# Side-chain substitutions in a minibinder against a streptococcal CorA-like domain

The target was a CorA-like domain protein from Streptococcus.

Target sequence: MYYQLLKKLTTSSFDQVLTDASPFVAVLQPSEWLEKKEAFNIPIDMEFRIDSASSTKAEVNSDALTGTFKIPNRKDLLGPAIDFSFVLTDRGIIFIDQHDHASDLMASIEKSKKWKTPSLERFLYDFLETIIKDDLSLL

Starting binder, 66 residues: GITYEATFDPNKSPEEQIKDVEKEKQKVLNQIEEERKKGPGSISETFINRLLYLIDVVLLFLKSLQ

This is the structural model for those sequences.
């Protein structure tokens, strides 16, 4: 699924996010990421992994923040973690979302958030705030 | 580059997990300082701030479990 950061999170297309100057959000399955990653012209080849230990990993390179976000599920602390991988650049953020956790968060943000001055930073704030405020119960 | 890793171990108390994340945050701060010694423009402050924000969100999440 593809979005542009306009006055709200707005459904878009692969071709439109590559050609439009607006910051974008992409939510891809791992196989979609492998197929499409070269089109984003990102200098980092990120290996997507889910391991048996609960961990959040991140790495800063000169032009990107990449990693895996992994947190306990507030509704089931002993159950499967809420997880996704991400590639964040100046142009946008790509979620690699094997378990549809980021996809469900995008649906929530699309319904409830509006921005007078859209930016990646305002999107990141609202995305992470949604995680903290237990809005994951909509999953 | 600068790397961060924190484990969310359900067998640890939230207090213990917060201490682990704070320790990993200090390692990140040390890496930032080492990268700055390599000269101007060696690191992107925008992406450094995004990483530090991610870590602070992890801390807020853990504190909310207490």
């Amino acid at each position: 699924m593809y979005y542009q950061l306009l006055k709200k999170l707005t459904t878009s297309s692969f071709d439109q996010v590559l050609t439009d100057a607006s910051p974008f959000v992409a939510v891809l399955q791992p196989s979609e990421w492998l197929e499409k990653k070269e089109a984003f012209n990102i200098p980092i080849d990120m290996e997507f992994r889910i391991d048996s230990a609960s961990s959040t990993k991140a790495e800063v390179n000169s032009d990107a923040l990449t990693g895996t976000f992994k947190i306990p599920n507030r509704k089931d602390l002993l159950g499967p973690a809420i997880d996704f991988s991400f590639v964040l650049t100046d142009r946008g953020i790509i979620f690699i979302d094997q378990h549809d956790h980021a996809s469900d968060l995008m649906a929530s943000i699309e319904k409830s958030k509006k921005w007078k001055t859209p930016s990646l930073e305002r999107f990141l704030y609202d995305f992470l705030e949604t995680i903290i405020k237990d809005d994951l119960s909509l999953l | 580059g600068i790397t961060y890793e924190a484990t969310f171990d359900p067998n640890k108390s939230p207090e213990e997990q917060i201490k682990d994340v704070e320790k990993e945050k200090q390692k990140v701060l040390n890496q930032i300082e080492e990268e700055r010694k390599k000269g101007p423009g060696s690191i992107s402050e925008t992406f450094i701030n995004r990483l530090l924000y991610l870590i602070d969100v992890v801390l807020l999440f853990l504190k909310s479990l207490q």

The site combined an exposed strand edge (Thr56 to Val60), a largely hydrophobic surface beside it, and a helix carrying Glu121 to Lys133. The binder paired its first strand with that edge through backbone hydrogen bonds and laid its second helix across the adjoining surface. All structures and effects described here came from computational prediction, not from measurement. Each variant was made from, and compared with, the best design so far, called the incumbent.

## The binder helix and its neighboring strand

The first variant combined E5K and L51F. Binder Glu5 had rested against target Lys57, and Leu51, in the helix, against target Val60 and Leu65. The predicted effect was strongly negative, and the variant could not be placed reliably on the target. Lysine may have repelled Lys57, or phenylalanine may have overfilled a space suited to leucine; the two possibilities were not separated.

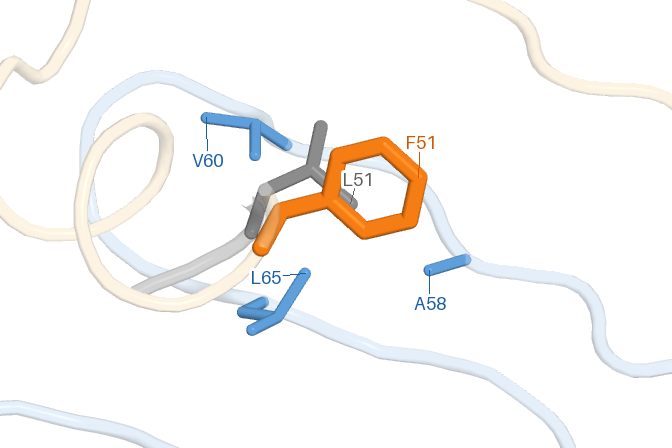
L51F is overlaid on the earlier design's pose, with the old side chain gray, the new one orange, and target Ala58, Val60 and Leu65 blue. Only one of the repeated predictions is pictured each time, with dashes for its possible hydrogen bonds; the text follows the consensus of the predictions, so the two can differ.

Y53N replaced a helix tyrosine that lay against target Tyr125 and Leu128. Its predicted effect was positive, and the variant became the incumbent. Asn53 made no consistent contact with the target, so direct interactions did not explain the gain.

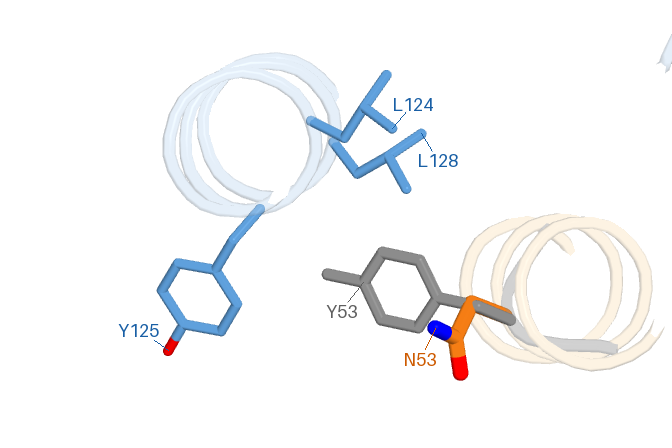
Y53N is shown with target Leu124, Tyr125 and Leu128.

Near the end of the helix, L65F altered a leucine that touched target Arg74 and Leu77. The predicted effect was neutral, and leucine stayed. Phenylalanine contacted only Arg74, suggesting that extra bulk found little use at this edge.

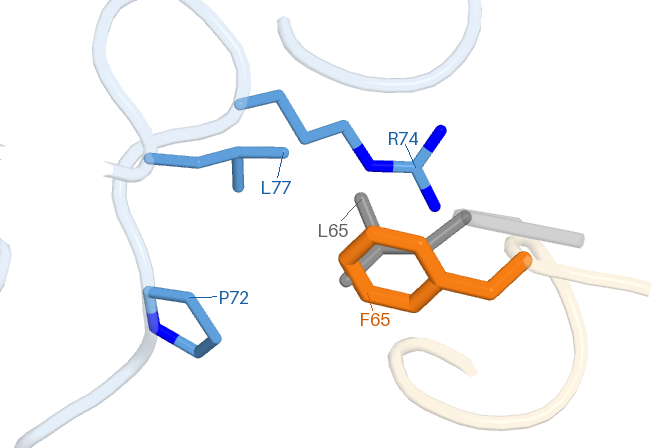
L65F is shown beside target Pro72, Arg74 and Leu77.

T7H and F47M were introduced together. Binder Thr7, in a loop, had grazed target Ser54 and Ser55, while Phe47, in the helix, sat among target Val60, Asp63, Ala64, Leu65, Leu88, Thr89 and Asp90. The pair had a negligible predicted effect and was not kept. His7 hydrogen-bonded to Ser54, and Met47 retained Val60, Ala64 and Thr89. Flexible, hydrophobic methionine may have been an adequate replacement, or the new bond may have offset lost packing.

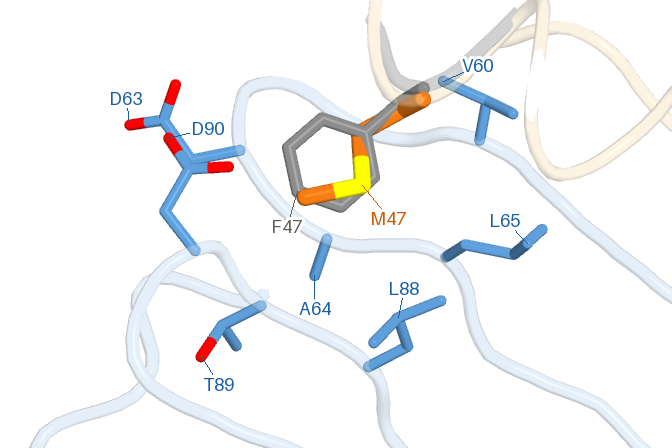
F47M is shown among target Val60, Asp63, Ala64, Leu65, Leu88, Thr89 and Asp90.

## The strand edge and the ends of the helix

A6V enlarged a strand residue whose backbone bonded to that of target Thr56. The predicted effect was neutral, leaving the incumbent in place. Valine preserved the bond and added no contact.

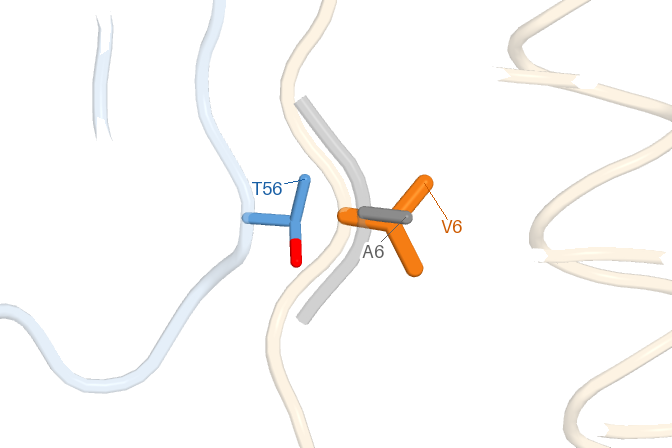
A6V is shown opposite target Thr56.

S64E put a negative charge on the helix where serine had hydrogen-bonded to target Arg74. No appreciable effect was predicted, and serine remained. Glu64 formed a salt bridge with Arg74, but competition from water may have left it worth no more than the original bond.

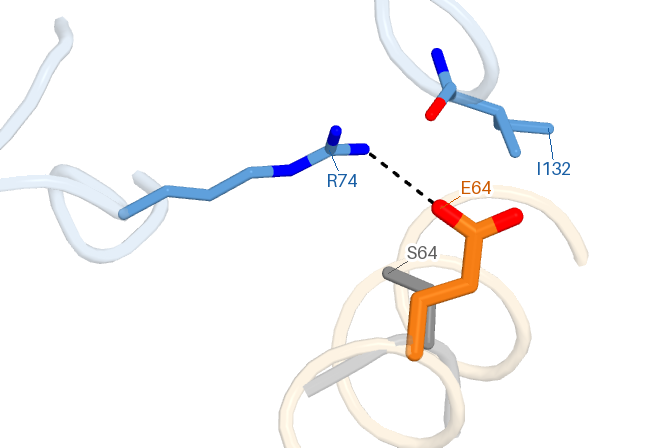
S64E is shown with target Arg74 and Ile132.

E5S shortened the strand glutamate, which in the incumbent hydrogen-bonded to target Ser55 and leaned on Lys57. This substitution was predicted to be neutral and was set aside. Ser5 only brushed target Ser55, Thr56 and Lys57, implying that the glutamate's charge and contacts were dispensable.

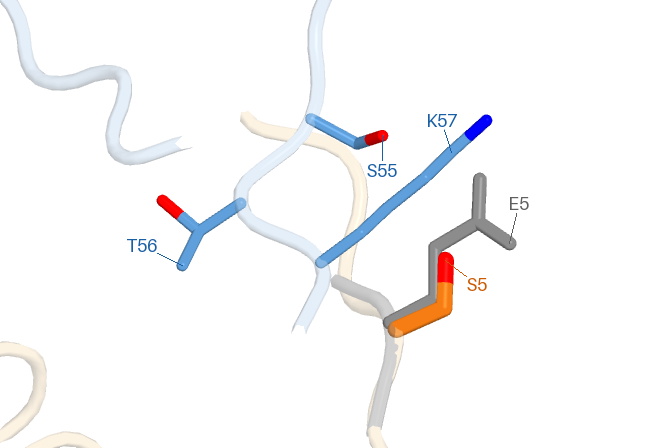
E5S is shown beside target Ser55, Thr56 and Lys57.

S64D exchanged the serine bonded to target Arg74 for the shorter acidic residue. The predicted effect was negligible, and the incumbent stood. Asp64 lay against Arg74 and formed a salt bridge, so charge pairing appeared to offer no advantage at either side-chain length.

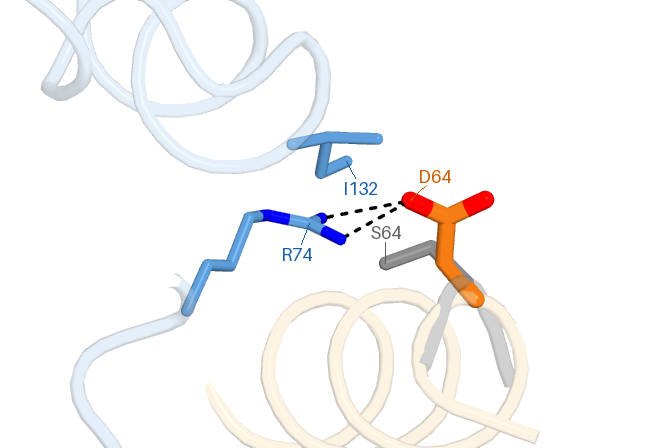
S64D is shown with target Arg74 and Ile132.

The next variant paired E5W with F47I. Binder Glu5 had engaged target Ser55 and Lys57, and Phe47 the broad patch around target Leu65 and Leu88. The predicted effect was negative, and both were discarded. Trp5 lay on Ser55 and Lys57 without the hydrogen bond, Ile47 reached only target Val60 and Asp63, and binder Ile2 gained packing against Val60. Branched isoleucine plausibly covered the patch less well than phenylalanine or methionine, although the tryptophan could also have been responsible.

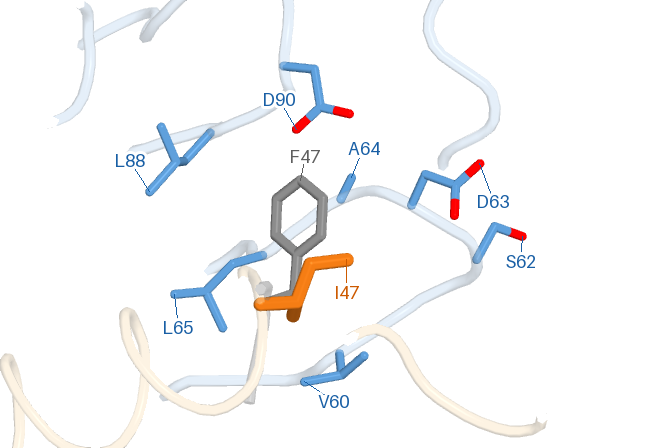
F47I is shown among target Val60, Asp63, Ala64, Leu65, Leu88 and Asp90.

T7I placed a hydrophobic residue where threonine had lightly touched target Ser54 and Ser55. With a neutral predicted effect, it was not adopted. Isoleucine made equally slight contact, consistent with a peripheral position.

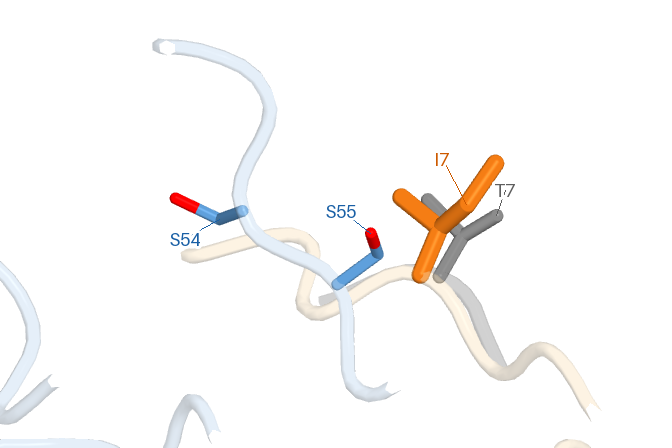
T7I is shown near target Ser54 and Ser55.

I2W and F61Y altered both strand and helix. Binder Ile2 had paired with the backbone of target Val60, and Phe61 had rested on target Ile71 and Pro72. Their joint predicted effect was neutral, and neither was retained. Trp2 kept the pairing, while Tyr61 kept the packing and added hydrogen bonds to the backbone of target Pro72 and Arg74. Binder Leu54 also reached target Phe86, and binder Leu62 and Leu65 reached Pro72. The cost of stripping water from the new hydroxyl may have cancelled these gains.

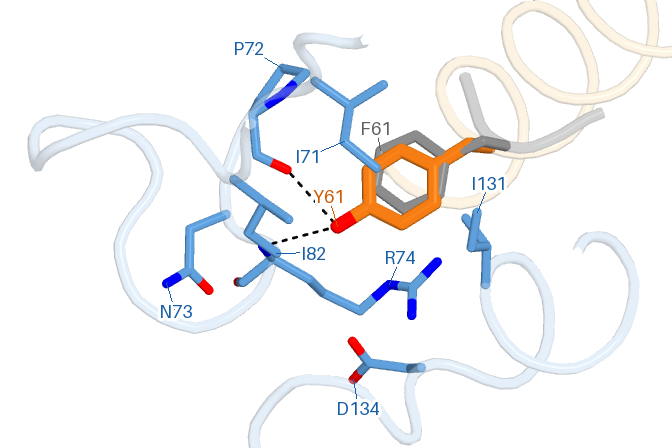
F61Y is shown with nearby target residues, including Ile71, Pro72, Asn73 and Arg74.

Y4F was then combined with A6V. Binder Tyr4 had lain against target Thr56 and paired with the backbone of Ala58, while binder Ala6 paired with Thr56. The predicted effect was positive, and both entered the incumbent. The backbone bonds persisted, although Phe4 no longer packed against Thr56. Binder Phe8 gained contact with target Lys70 and Ile71, and binder Leu65 lost target Arg74. Because A6V alone had been neutral, the gain appeared to require Y4F, by itself or together with valine. A more hydrophobic strand face may have settled better against its surroundings.

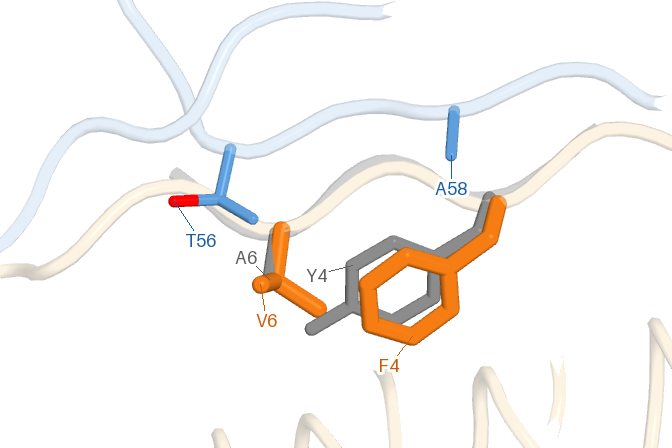
Y4F and A6V are shown opposite target Thr56 and Ala58.

## The target helix and the adjoining surface

R50G removed a helix arginine that formed salt bridges with target Asp90 and Glu121 and lay against Leu88 and Leu124. The effect was predicted to be positive, and glycine was carried forward. Gly50 scarcely reached the target, but other binder residues engaged it: Ile43 met target Val60, Asn49 met Glu121, and Asn53 hydrogen-bonded to the Glu121 backbone. Binder Phe8 lost target Lys70 and Ile71. Removing the long side chain may have let the helix seat more closely, outweighing both the lost salt bridges and glycine's low helix propensity.

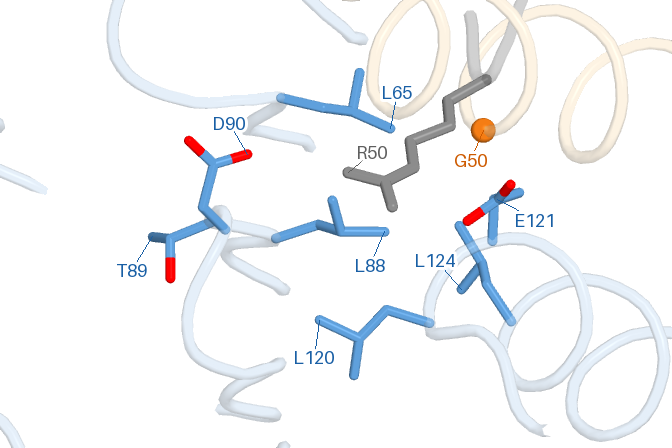
R50G is shown among target Leu65, Leu88, Asp90, Glu121 and Leu124.

F8M replaced the loop phenylalanine resting on target Pro72. The predicted effect was negligible, so phenylalanine stayed. Methionine touched the same proline, suggesting that this contact did not require an aromatic ring.

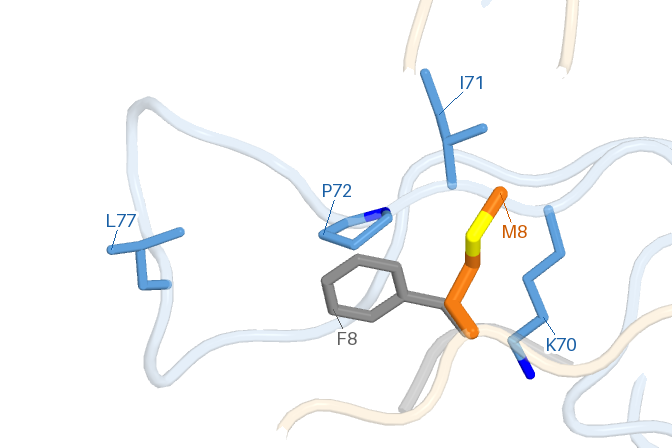
F8M is shown with target Lys70, Ile71, Pro72 and Leu77.

V58M lengthened a helix residue that had only skimmed target Thr56 and Phe69. It was neutral in the prediction and was not kept. Met58 packed against both, and binder Phe8 regained target Lys70 and Ile71, but binder Asn49 lost target Glu121. These shifts may have balanced out.

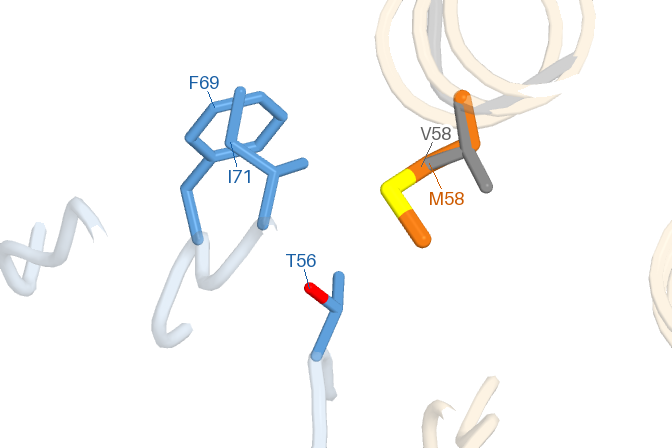
V58M is shown beside target Thr56, Phe69 and Ile71.

N53Y restored the original tyrosine where asparagine now bonded to the backbone of target Glu121 and touched Tyr125. The predicted effect was neutral, and asparagine remained. Tyr53 lay against both residues without the hydrogen bond. The earlier advantage of asparagine therefore seemed to depend on context, possibly on the bulky Arg50 then present one helical turn away.

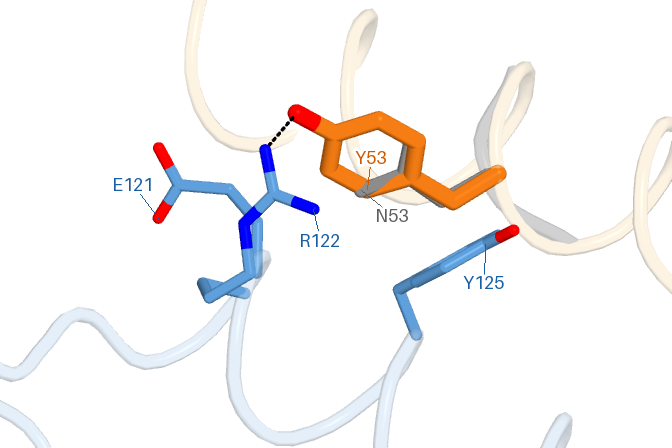
N53Y is shown with target Glu121, Arg122 and Tyr125.

## The amino terminus and the start of the helix

G1L and T46K were made together. Binder Gly1 had grazed target Glu59 and Val60, and Thr46, in the helix, had touched target Glu121. A negative effect was predicted, and the incumbent was retained. Leu1 lay on Glu59, and Lys46 contacted target Leu88 and Glu121 without forming a salt bridge. Binder Phe47 lost target Leu65 and Asp90, and binder Asn49 lost Glu121. The long lysine may have displaced this end of the helix, though a contribution from Leu1 was not excluded.

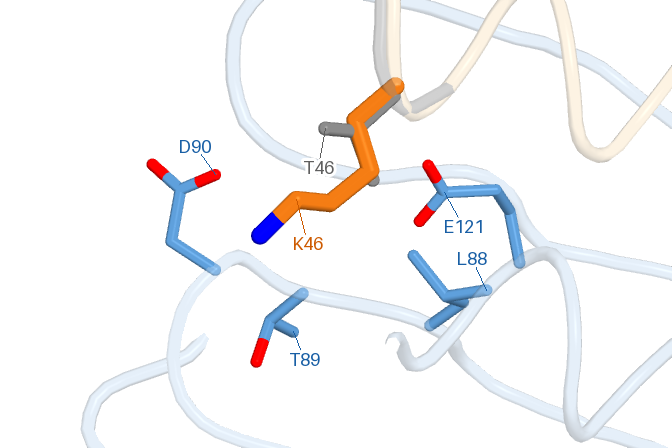
T46K is shown among target Leu88, Thr89, Asp90 and Glu121.

G1S added a small polar side chain at the terminus, which had been in faint contact with target Glu59 and Val60. The predicted effect was neutral, and glycine stayed. Ser1 hydrogen-bonded to Glu59, while binder Phe47 lost target Leu65. A bond at a mobile chain end probably contributed little.

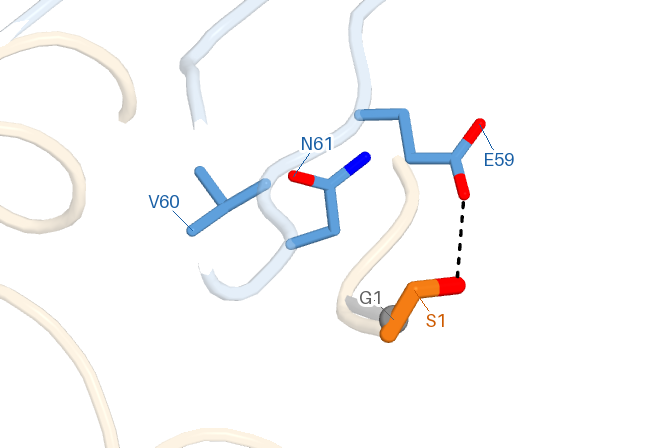
G1S is shown near target Glu59, Val60 and Asn61.

## The whole interface

The best design carried Y4F, A6V, R50G and Y53N. Their combined predicted effect relative to the start was strongly positive, and the interface was modelled with confidence.

Final binder: GITFEVTFDPNKSPEEQIKDVEKEKQKVLNQIEEERKKGPGSISETFINGLLNLIDVVLLFLKSLQ

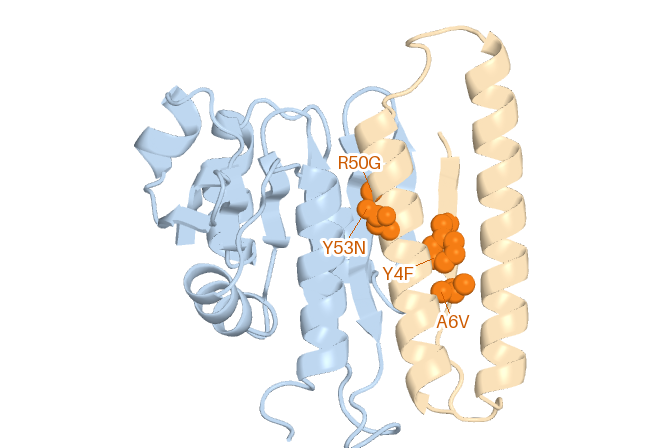
The final complex is shown with the target pale blue, the binder pale orange, and the side chains that differ from the start as orange spheres.

The predictions favored a binder whose positions 2, 4 and 6 paired through the backbone with target Val60, Ala58 and Thr56, with hydrophobic Phe4 and Val6 as the preferred combination. The helix supplied the main packing: Phe47 and Leu51 covered target Val60 and Leu65, Leu54 and Val57 covered target Phe69 and Leu128, and Phe61 met target Ile71, Pro72 and Ile132. Of these, Leu54 and Val57 were never varied. Facing target Glu121, glycine was favored over arginine at position 50, whereas position 53 ultimately accepted either asparagine or tyrosine.

Added hydrogen bonds or salt bridges at binder positions 1, 7, 61 and 64 brought no net predicted benefit in the variants tried. The combinations to avoid were E5K with L51F, E5W with F47I, and G1L with T46K. Each altered the helix near target Val60, Leu65 or Leu88, suggesting that the predictions favored a close, uncrowded hydrophobic fit there over extra polar contacts at the rim.